An arginine near the start of a helix, right after a proline, marks this site on a DUF3887 domain-containing protein from Shimia. The binder is a 90-residue minibinder. All structures and changes in binding described here are computed predictions, not measurements.

Target sequence: MIKTLFKVSSLVVFAALAPMAATAQEETKIGPRETYNEAREEMDALIKQRRLGDAIRMFESLGQPDNKELAALDTKMRVLYKTDFTDVALIRSEIHKNGFRQEIIGYWNDEQYLYVYLLMHTVNNRPRLLNFRFDADFHALNMLF

Starting binder sequence: GEIIDLSFRIDESLADDPNLLTLEDLERIMLETDDPIYTFQVEPDGDVYRIEGIIDQVSIRPASDSEDNGNRPTVYDVTLRMEEFSEVEL

Folding the sequences together gives this model.
């Protein structure tokens, strides 16, 4: 059985890209997508435990994070959500020129839903967190695009 | 230049195929600071067309038939927004 990857309304794209993967293999650095994926795995594990402040602390951000505000966020999360989240899914990702990225990620359990919006800027293969928002209302976050 | 949207799928289980575009490739492209011209081949009716331009934006969503509902779907629906290469007026 051959899986069809494309339909008539979808274009088959074969790109003549520079062979970047071949030149990067001798360094110990992982690529920017893999770097982001690893950070997201750690962030998702923290958010599933309702530890949003700890998740924000993972990222270098412009300006100094206030540790009291981040700890208060974790306390607020435990008031708003009764149990940890069991599931996570990427809902939307937009990657812009010059390394800017916007994402909405959904977290849920049997009772409640949480949506997280990220605005990030990657500089020298390191993601900076510019804006972190969360809401139970998906529409409130989707409007930020 | 005209704005063109190219839509296709990326199956991350095929990432080892050097002939296929990956999310890593797109991430590296969007980190570039000069505006390089990229060429894509498309086959909408069996004939090969070439589209050349600057990639302005990449939109990524999990594909509806991807069985991985975690934070790393296996299959993604991808749209590239391109500014097509054209002659300058005035």
């Amino acid at each position: 059985m051959i899986k069809t990857l494309f339909k008539v309304s979808s274009l088959v794209v074969f790109a003549a890209l520079a062979p970047m993967a071949a030149t990067a293999q001798e360094e110990t650095k992982i690529g920017p997508r893999e770097t982001y994926n690893e950070a997201r795995e750690e962030m998702d594990a923290l958010i599933k435990q309702r530890r949003l402040g700890d998740a924000i602390r993972m990222f270098e951000s412009l300006g100094q994070p206030d540790n009291k505000e981040l700890a208060a966020l974790d306390t607020k999360m435990r008031v708003l959500y009764k149990t940890d989240f069991t599931d996570v899914a990427l809902i939307r990702s937009e990657i812009h020129k010059n390394g800017f990225r916007q994402e909405i990620i959904g977290y849920w359990n049997d009772e409640q839903y949480l949506y997280v919006y990220l605005l990030m800027h990657t500089v020298n293969n390191r993601p900076r967190l510019l804006n972190f928002r969360f809401d139970a209302d998906f529409h409130a976050l989707n409007m930020l695009f | 230049g005209e704005i063109i949207d190219l839509s296709f799928r990326i199956d991350e289980s095929l990432a080892d195929d050097p002939n296929l575009l990956t999310l890593e490739d797109l991430e590296r492209i969007m980190l570039e600071t000069d505006d390089p011209i990229y060429t894509f081949q498309v086959e909408p009716d069996g004939d090969v067309y070439r589209i050349e331009g600057i990639i302005d934006q990449v939109s990524i969503r999990p594909a509806s038939d991807s069985e991985d509902n975690g934070n790393r779907p296996t299959v993604y629906d991808v749209t590239l927004r391109m500014e097509e290469f054209s002659e300058v007026e005035l």

That arginine is target R33. At the start, the binder's first helix lies against it and P32, while the binder's third strand pairs with the backbone of target S93 and I95. Each trial mutates the baseline, the best design so far.

## Trial 1: E27P and Q41I

What happens with E27P in the binder's helix and Q41I in its second strand?

Result: The pair is predicted to diminish binding greatly. Binder E27 forms salt bridges with target R33 and R101, whereas Q41 only grazes target V12 and F14. The variant cannot be placed reliably, plausibly because proline both removes the charge and disrupts the helix.

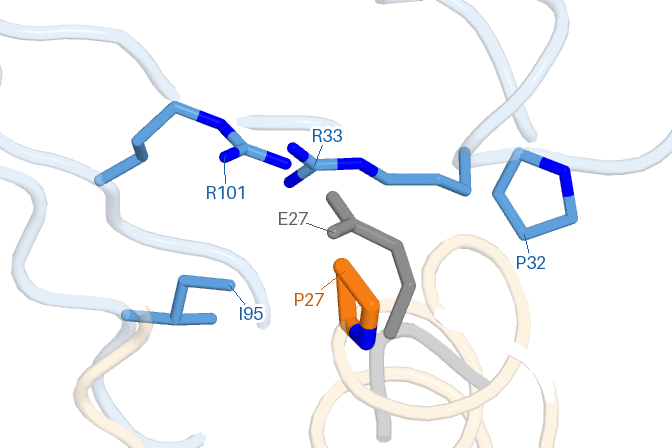
E27P is overlaid on the earlier pose near target P32, R33 and R101, with the old side chain gray, the new one orange and target residues blue. Dashes in these pictures mark polar contacts in a single prediction; the text follows the consensus of the predictions, so the two can differ.

## Trial 2: Q57K and E87F

How does the binder fare with Q57K in its third strand and E87F in its fourth?

Result: It is more likely to bind, by the model, and becomes the baseline. Binder K57 replaces a hydrogen bond to target E94 with a salt bridge, and F87 meets target F6, where the glutamate has no lasting contact. Binder D56 gains a salt bridge to target K97, while S59 loses its bond to E94. Charge pairing, aromatic packing or both may account for the gain.

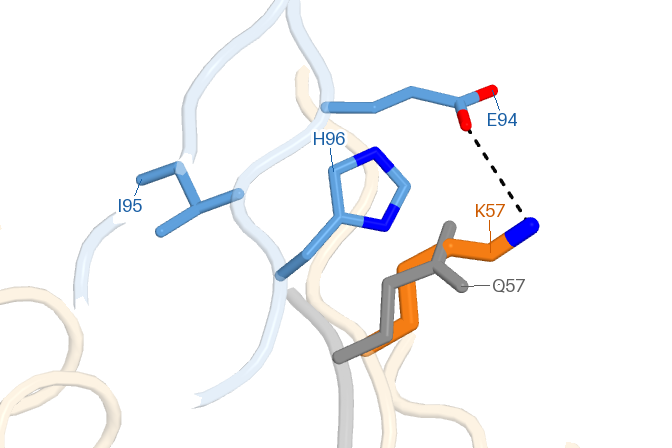
Q57K is shown beside target E94, I95 and H96.

## Trial 3: L21Q and N71I

What do the binder loop mutations L21Q and N71I do?

Result: They are predicted to diminish binding and are dropped. Binder position 21 touches target L17 either way. N71 hydrogen-bonds to target R40 and D44, but I71 merely rests against E41 and D44, and the pose shifts. A greasy side chain may be a poor fit among these charges.

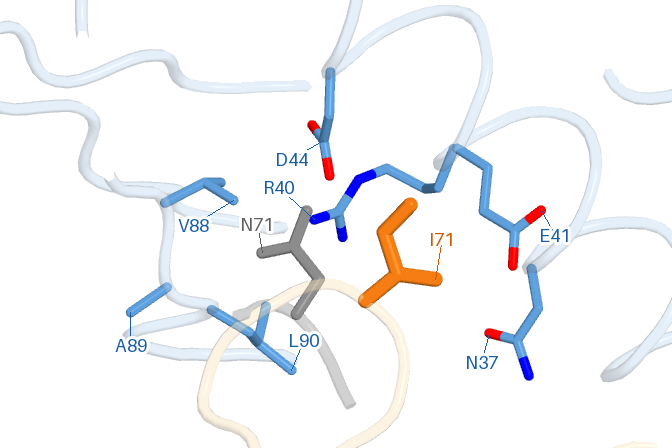
N71I appears with target R40, E41, D44 and V88.

## Trial 4: E2S and M30F

What follows from E2S in the binder's first strand and M30F in its helix?

Result: By the model, this variant is far less likely to bind. Position 2 has no lasting contact in either form. Like M30, F30 lies against target I95, H96 and K97 and makes backbone hydrogen bonds with N98 and G99. The contacts do not explain the drop, though a rigid ring may fit less well than flexible methionine.

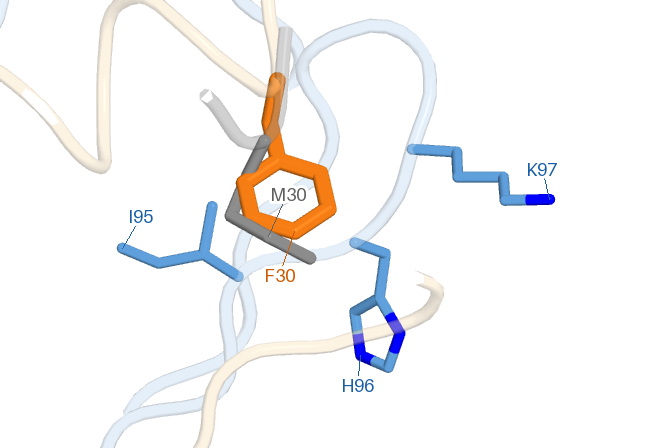
M30F is drawn with target I95, H96 and K97.

## Trial 5: D5E and F8L

Do D5E and F8L, both in the binder's first strand, make a difference?

Result: Predicted binding is essentially unchanged, and the baseline stays. Position 5 loses its faint contacts near the target's N-terminus, position 8 leaves target V8, and binder D56 loses its salt bridge to target K97. These contacts appear dispensable here.

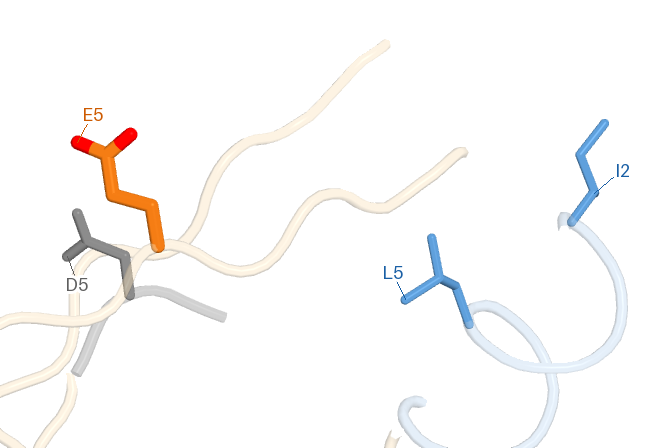
D5E is shown with target I2 and L5.

## Trial 6: L6M and E27R

What about L6M in the binder's first strand with E27R in its helix?

Result: Together they are predicted to diminish binding sharply. In the baseline, L6 touches target F6 and E27 pairs with target R33 and R101. The variant has no trustworthy pose, but an arginine facing those two arginines would probably be repelled.

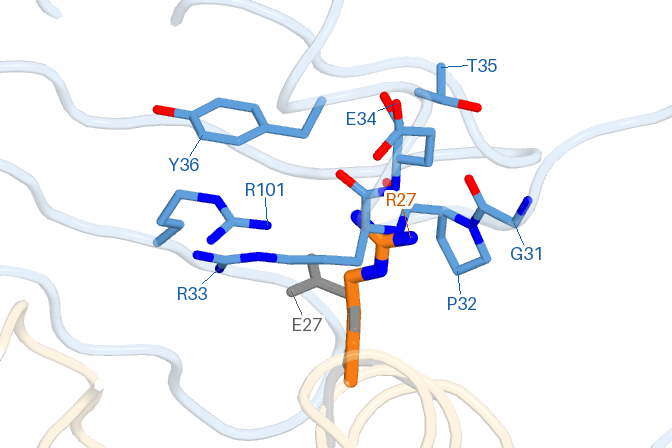
E27R is overlaid on the earlier pose near target P32, R33 and R101.

## Trial 7: E2R and E24Y

How do E2R in the binder's first strand and E24Y in its helix play out?

Result: Binding becomes much less likely, by the model. Binder E2 has no steady partner, but E24 hydrogen-bonds to the backbone of target R33 and E34. A carboxylate suits the exposed amides at the start of a helix, so its loss may be why no dependable pose emerges.

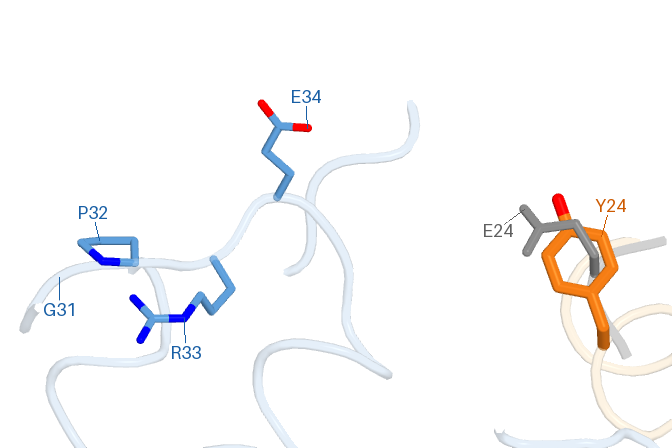
E24Y appears beside target G31, P32, R33 and E34.

## Trial 8: I60L and N71D

What comes of I60L in the binder's third strand and N71D in a loop?

Result: The pair is predicted to boost binding and is carried forward. L60 keeps the backbone bond to target S93 but leaves I95, and D71 gives up the contacts with target R40, D44 and V88. Elsewhere, binder S59 and Y76 gain hydrogen bonds to target E94 and R33, respectively, and binder R61 no longer sits near the like-charged target R92. The benefit may therefore be indirect.

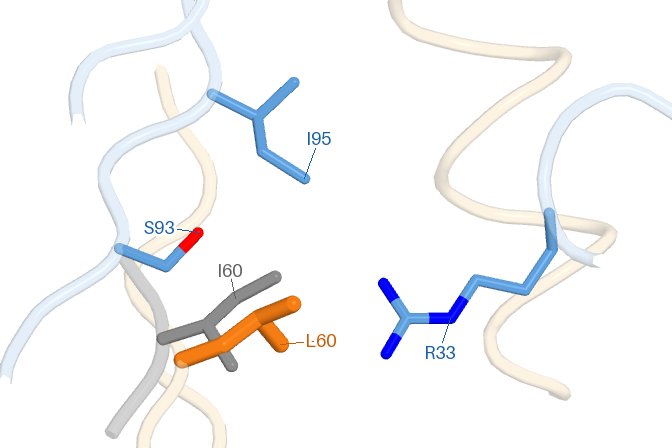
I60L is drawn with target R33, S93 and I95.

## Trial 9: F8Y and S59T

How does the binder respond to F8Y in its first strand and S59T in its third?

Result: It is less likely to bind, by the model. Position 8 moves from target L11 to V13, and T59 only brushes target S93 and E94, losing serine's hydrogen bond to E94. The extra methyl may misalign the hydroxyl, though neither mutation is tested alone.

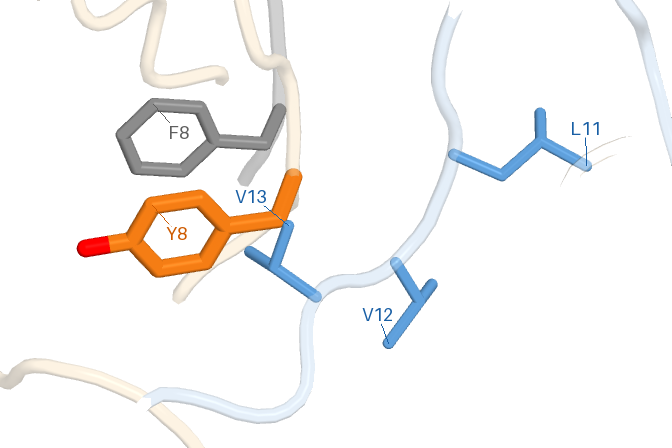
F8Y is shown with target L11, V12 and V13.

## Trial 10: I4V and E27D

What if two binder side chains are shortened, by I4V in the first strand and E27D in the helix?

Result: Modelled binding holds about level, so neither is kept. V4 loses a marginal contact with target T4 and F6. Although the pose shifts, D27 retains both salt bridges to target R33 and R101, suggesting that either acid can serve.

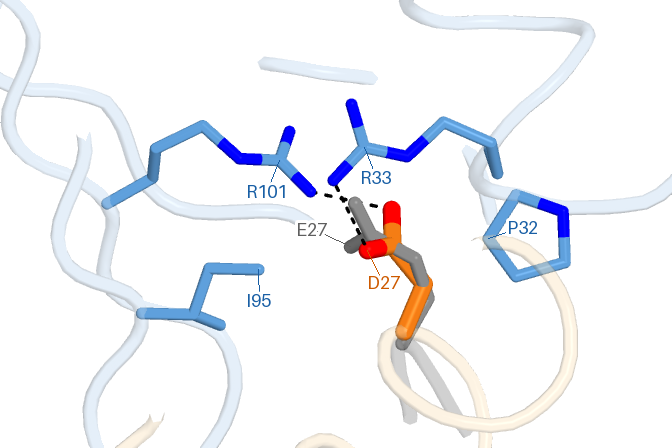
E27D appears with target P32, R33 and R101.

## Trial 11: I3L and E24R

What is the effect of I3L in the binder's first strand and E24R in its helix?

Result: They are predicted to diminish binding severely. R24 gains a salt bridge to target E34 but loses the hydrogen bond to the R33 backbone, which the new ion pair seems unable to replace. L3 also loses a backbone bond to target T4, so both mutations may contribute.

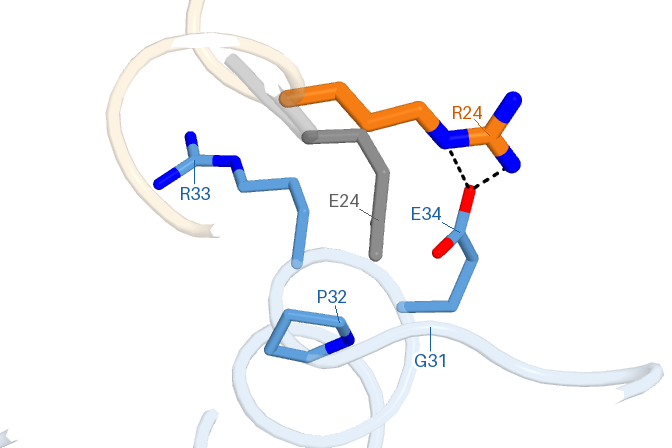
E24R is shown near target G31, P32, R33 and E34.

## Trial 12: L31K and D35Q

Where do L31K in the binder's helix and D35Q in the following loop lead?

Result: The model makes this variant less likely to bind. K31 stays against target P32 but trades contact with T122 for a hydrogen bond to N125. Q35 still touches target K97, without the salt bridge. Losing either nonpolar packing or a charge pair could be responsible.

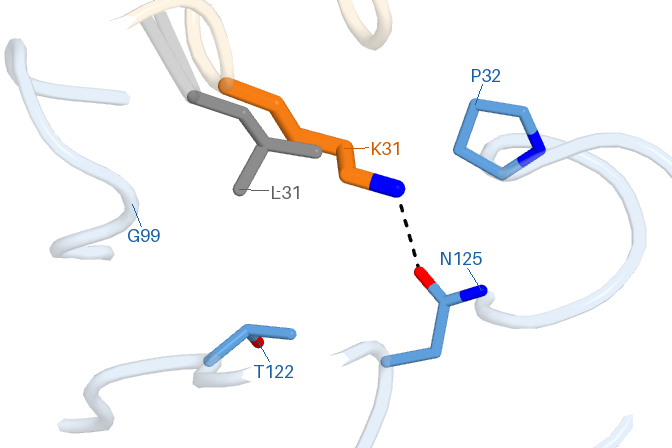
L31K is drawn with target P32, T122 and N125.

## Trial 13: L23D and V58A

What do L23D in the binder's helix and V58A in its third strand bring?

Result: They are predicted to diminish binding. D23 adds a salt bridge to its contact with target R33, and A58 preserves the backbone bond to target I95, so these contacts leave the decline unexplained. Reduced hydrophobic bulk or alanine's weaker preference for strands may matter.

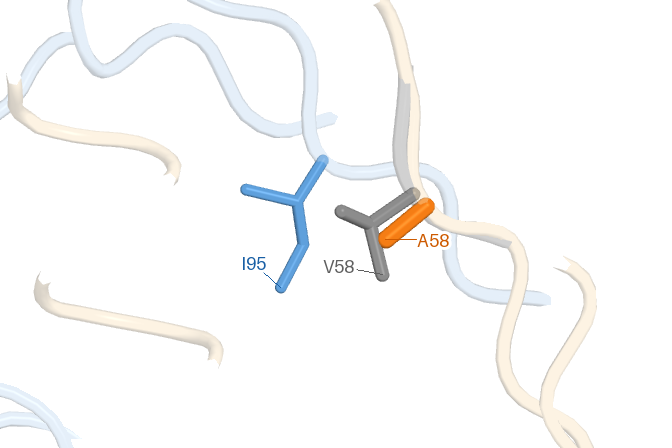
V58A is shown beside target I95.

## Trial 14: E24K and F87I

How does E24K in the binder's helix fare alongside F87I in its fourth strand?

Result: The design is far less likely to bind, by the model. K24 pairs with target E34 but loses G31, P32 and the bond to the R33 backbone, while I87 scarcely reaches target F6. Tyrosine, arginine and lysine at binder position 24 all accompany large losses, which points to the glutamate's importance, although each comes with another mutation.

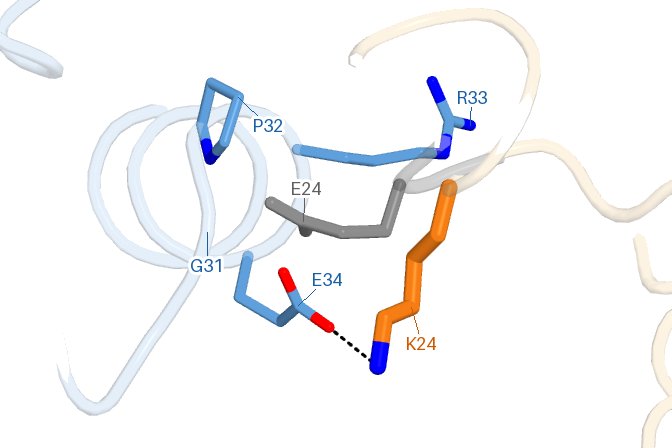
E24K appears with target G31, P32, R33 and E34.

## Trial 15: E43D and I51L

Does anything change with E43D in a binder loop and I51L in the third strand?

Result: Predicted binding is much the same, and the baseline stands. D43 turns a glancing contact with target S10 into a hydrogen bond, while L51 loses touch with target F6. The effects may cancel, or both may be minor.

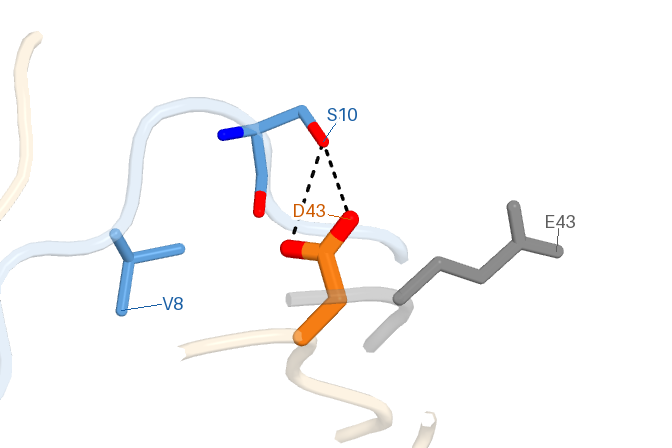
E43D is drawn with target V8 and S10.

## Trial 16: E27D and R72F

What happens when E27D in the binder's helix is paired with the loop mutation R72F?

Result: This combination is predicted to boost binding and becomes the baseline. D27 keeps its salt bridges to target R33 and R101. F72 gives up arginine's bridges to target E34 and E41 and lies against N37, R40 and E41. Since E27D with I4V changes little, the ring's fit along the target helix is the likelier cause, though it is not isolated.

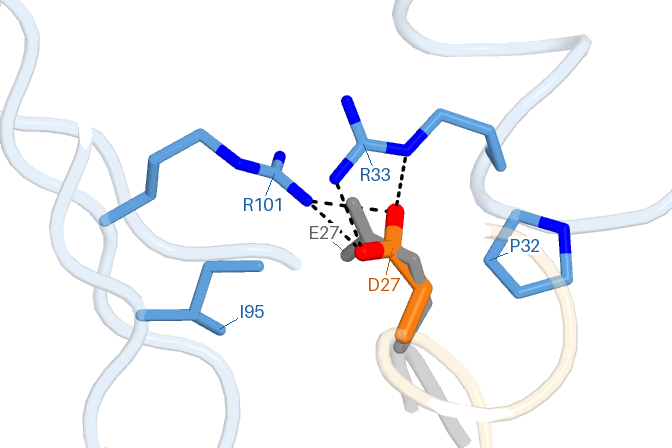
E27D is shown among target P32, R33, I95 and R101.

## Trial 17: I3K and D27E

What does I3K in the binder's first strand do with the helix reversion D27E?

Result: Binding is less likely, by the model, and both are dropped. E27 keeps the same target partners as D27, and K3 loses faint contacts with target M1, I2 and K3. The pose shifts, costing binder E24 its bond to the target E34 backbone and binder D56 its bridge to target K97, which may explain the decline.

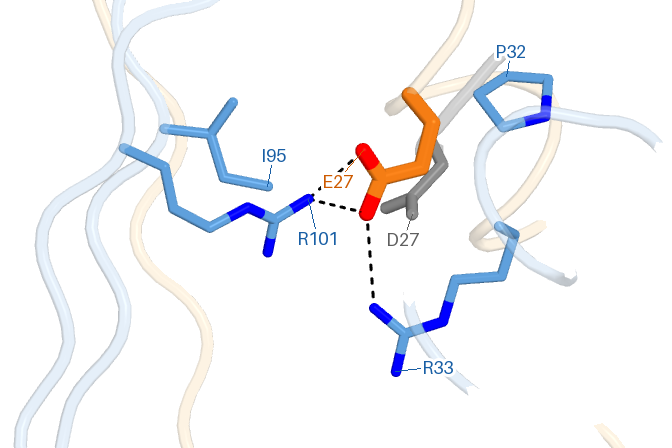
D27E appears with target P32, R33 and R101.

## What does this target want from a binder?

The best design comes from trial 16 and carries E27D, Q57K, I60L, N71D, R72F and E87F. By the model, it is far more likely to bind than the starting design, and its interface is predicted with confidence.

Final binder sequence: GEIIDLSFRIDESLADDPNLLTLEDLDRIMLETDDPIYTFQVEPDGDVYRIEGIIDKVSLRPASDSEDNGDFPTVYDVTLRMEEFSFVEL

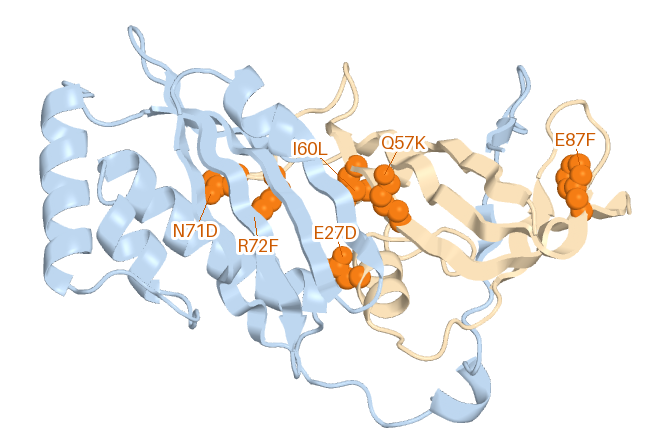
The final complex shows the target in pale blue and the binder in pale orange, with side chains that differ from the start as orange spheres.

Above all, the predictions favor two acids on the binder's helix: glutamate at 24 for the backbone of target R33 and E34, and aspartate or glutamate at 27 for target R33 and R101. Around them, they favor leucines at 23 and 31, methionine at 30 against target I95 to K97, and an acid at 35 for target K97.

The binder's third strand supplies backbone pairing through V58 and L60, with lysine at 57 facing target E94. Phenylalanine at binder position 72, against target N37, R40 and E41, accompanies a predicted gain. So does phenylalanine at 87, though it has no steady contact in the final complex.

Because the mutations come in pairs, these preferences are inferences. The predictions argue most strongly against a positive charge at binder position 24 or 27, proline at 27, and an aromatic ring at 24 or 30. They also caution against judging a mutation by a new salt bridge, since those gained at 23 and 24 come with weaker predicted binding.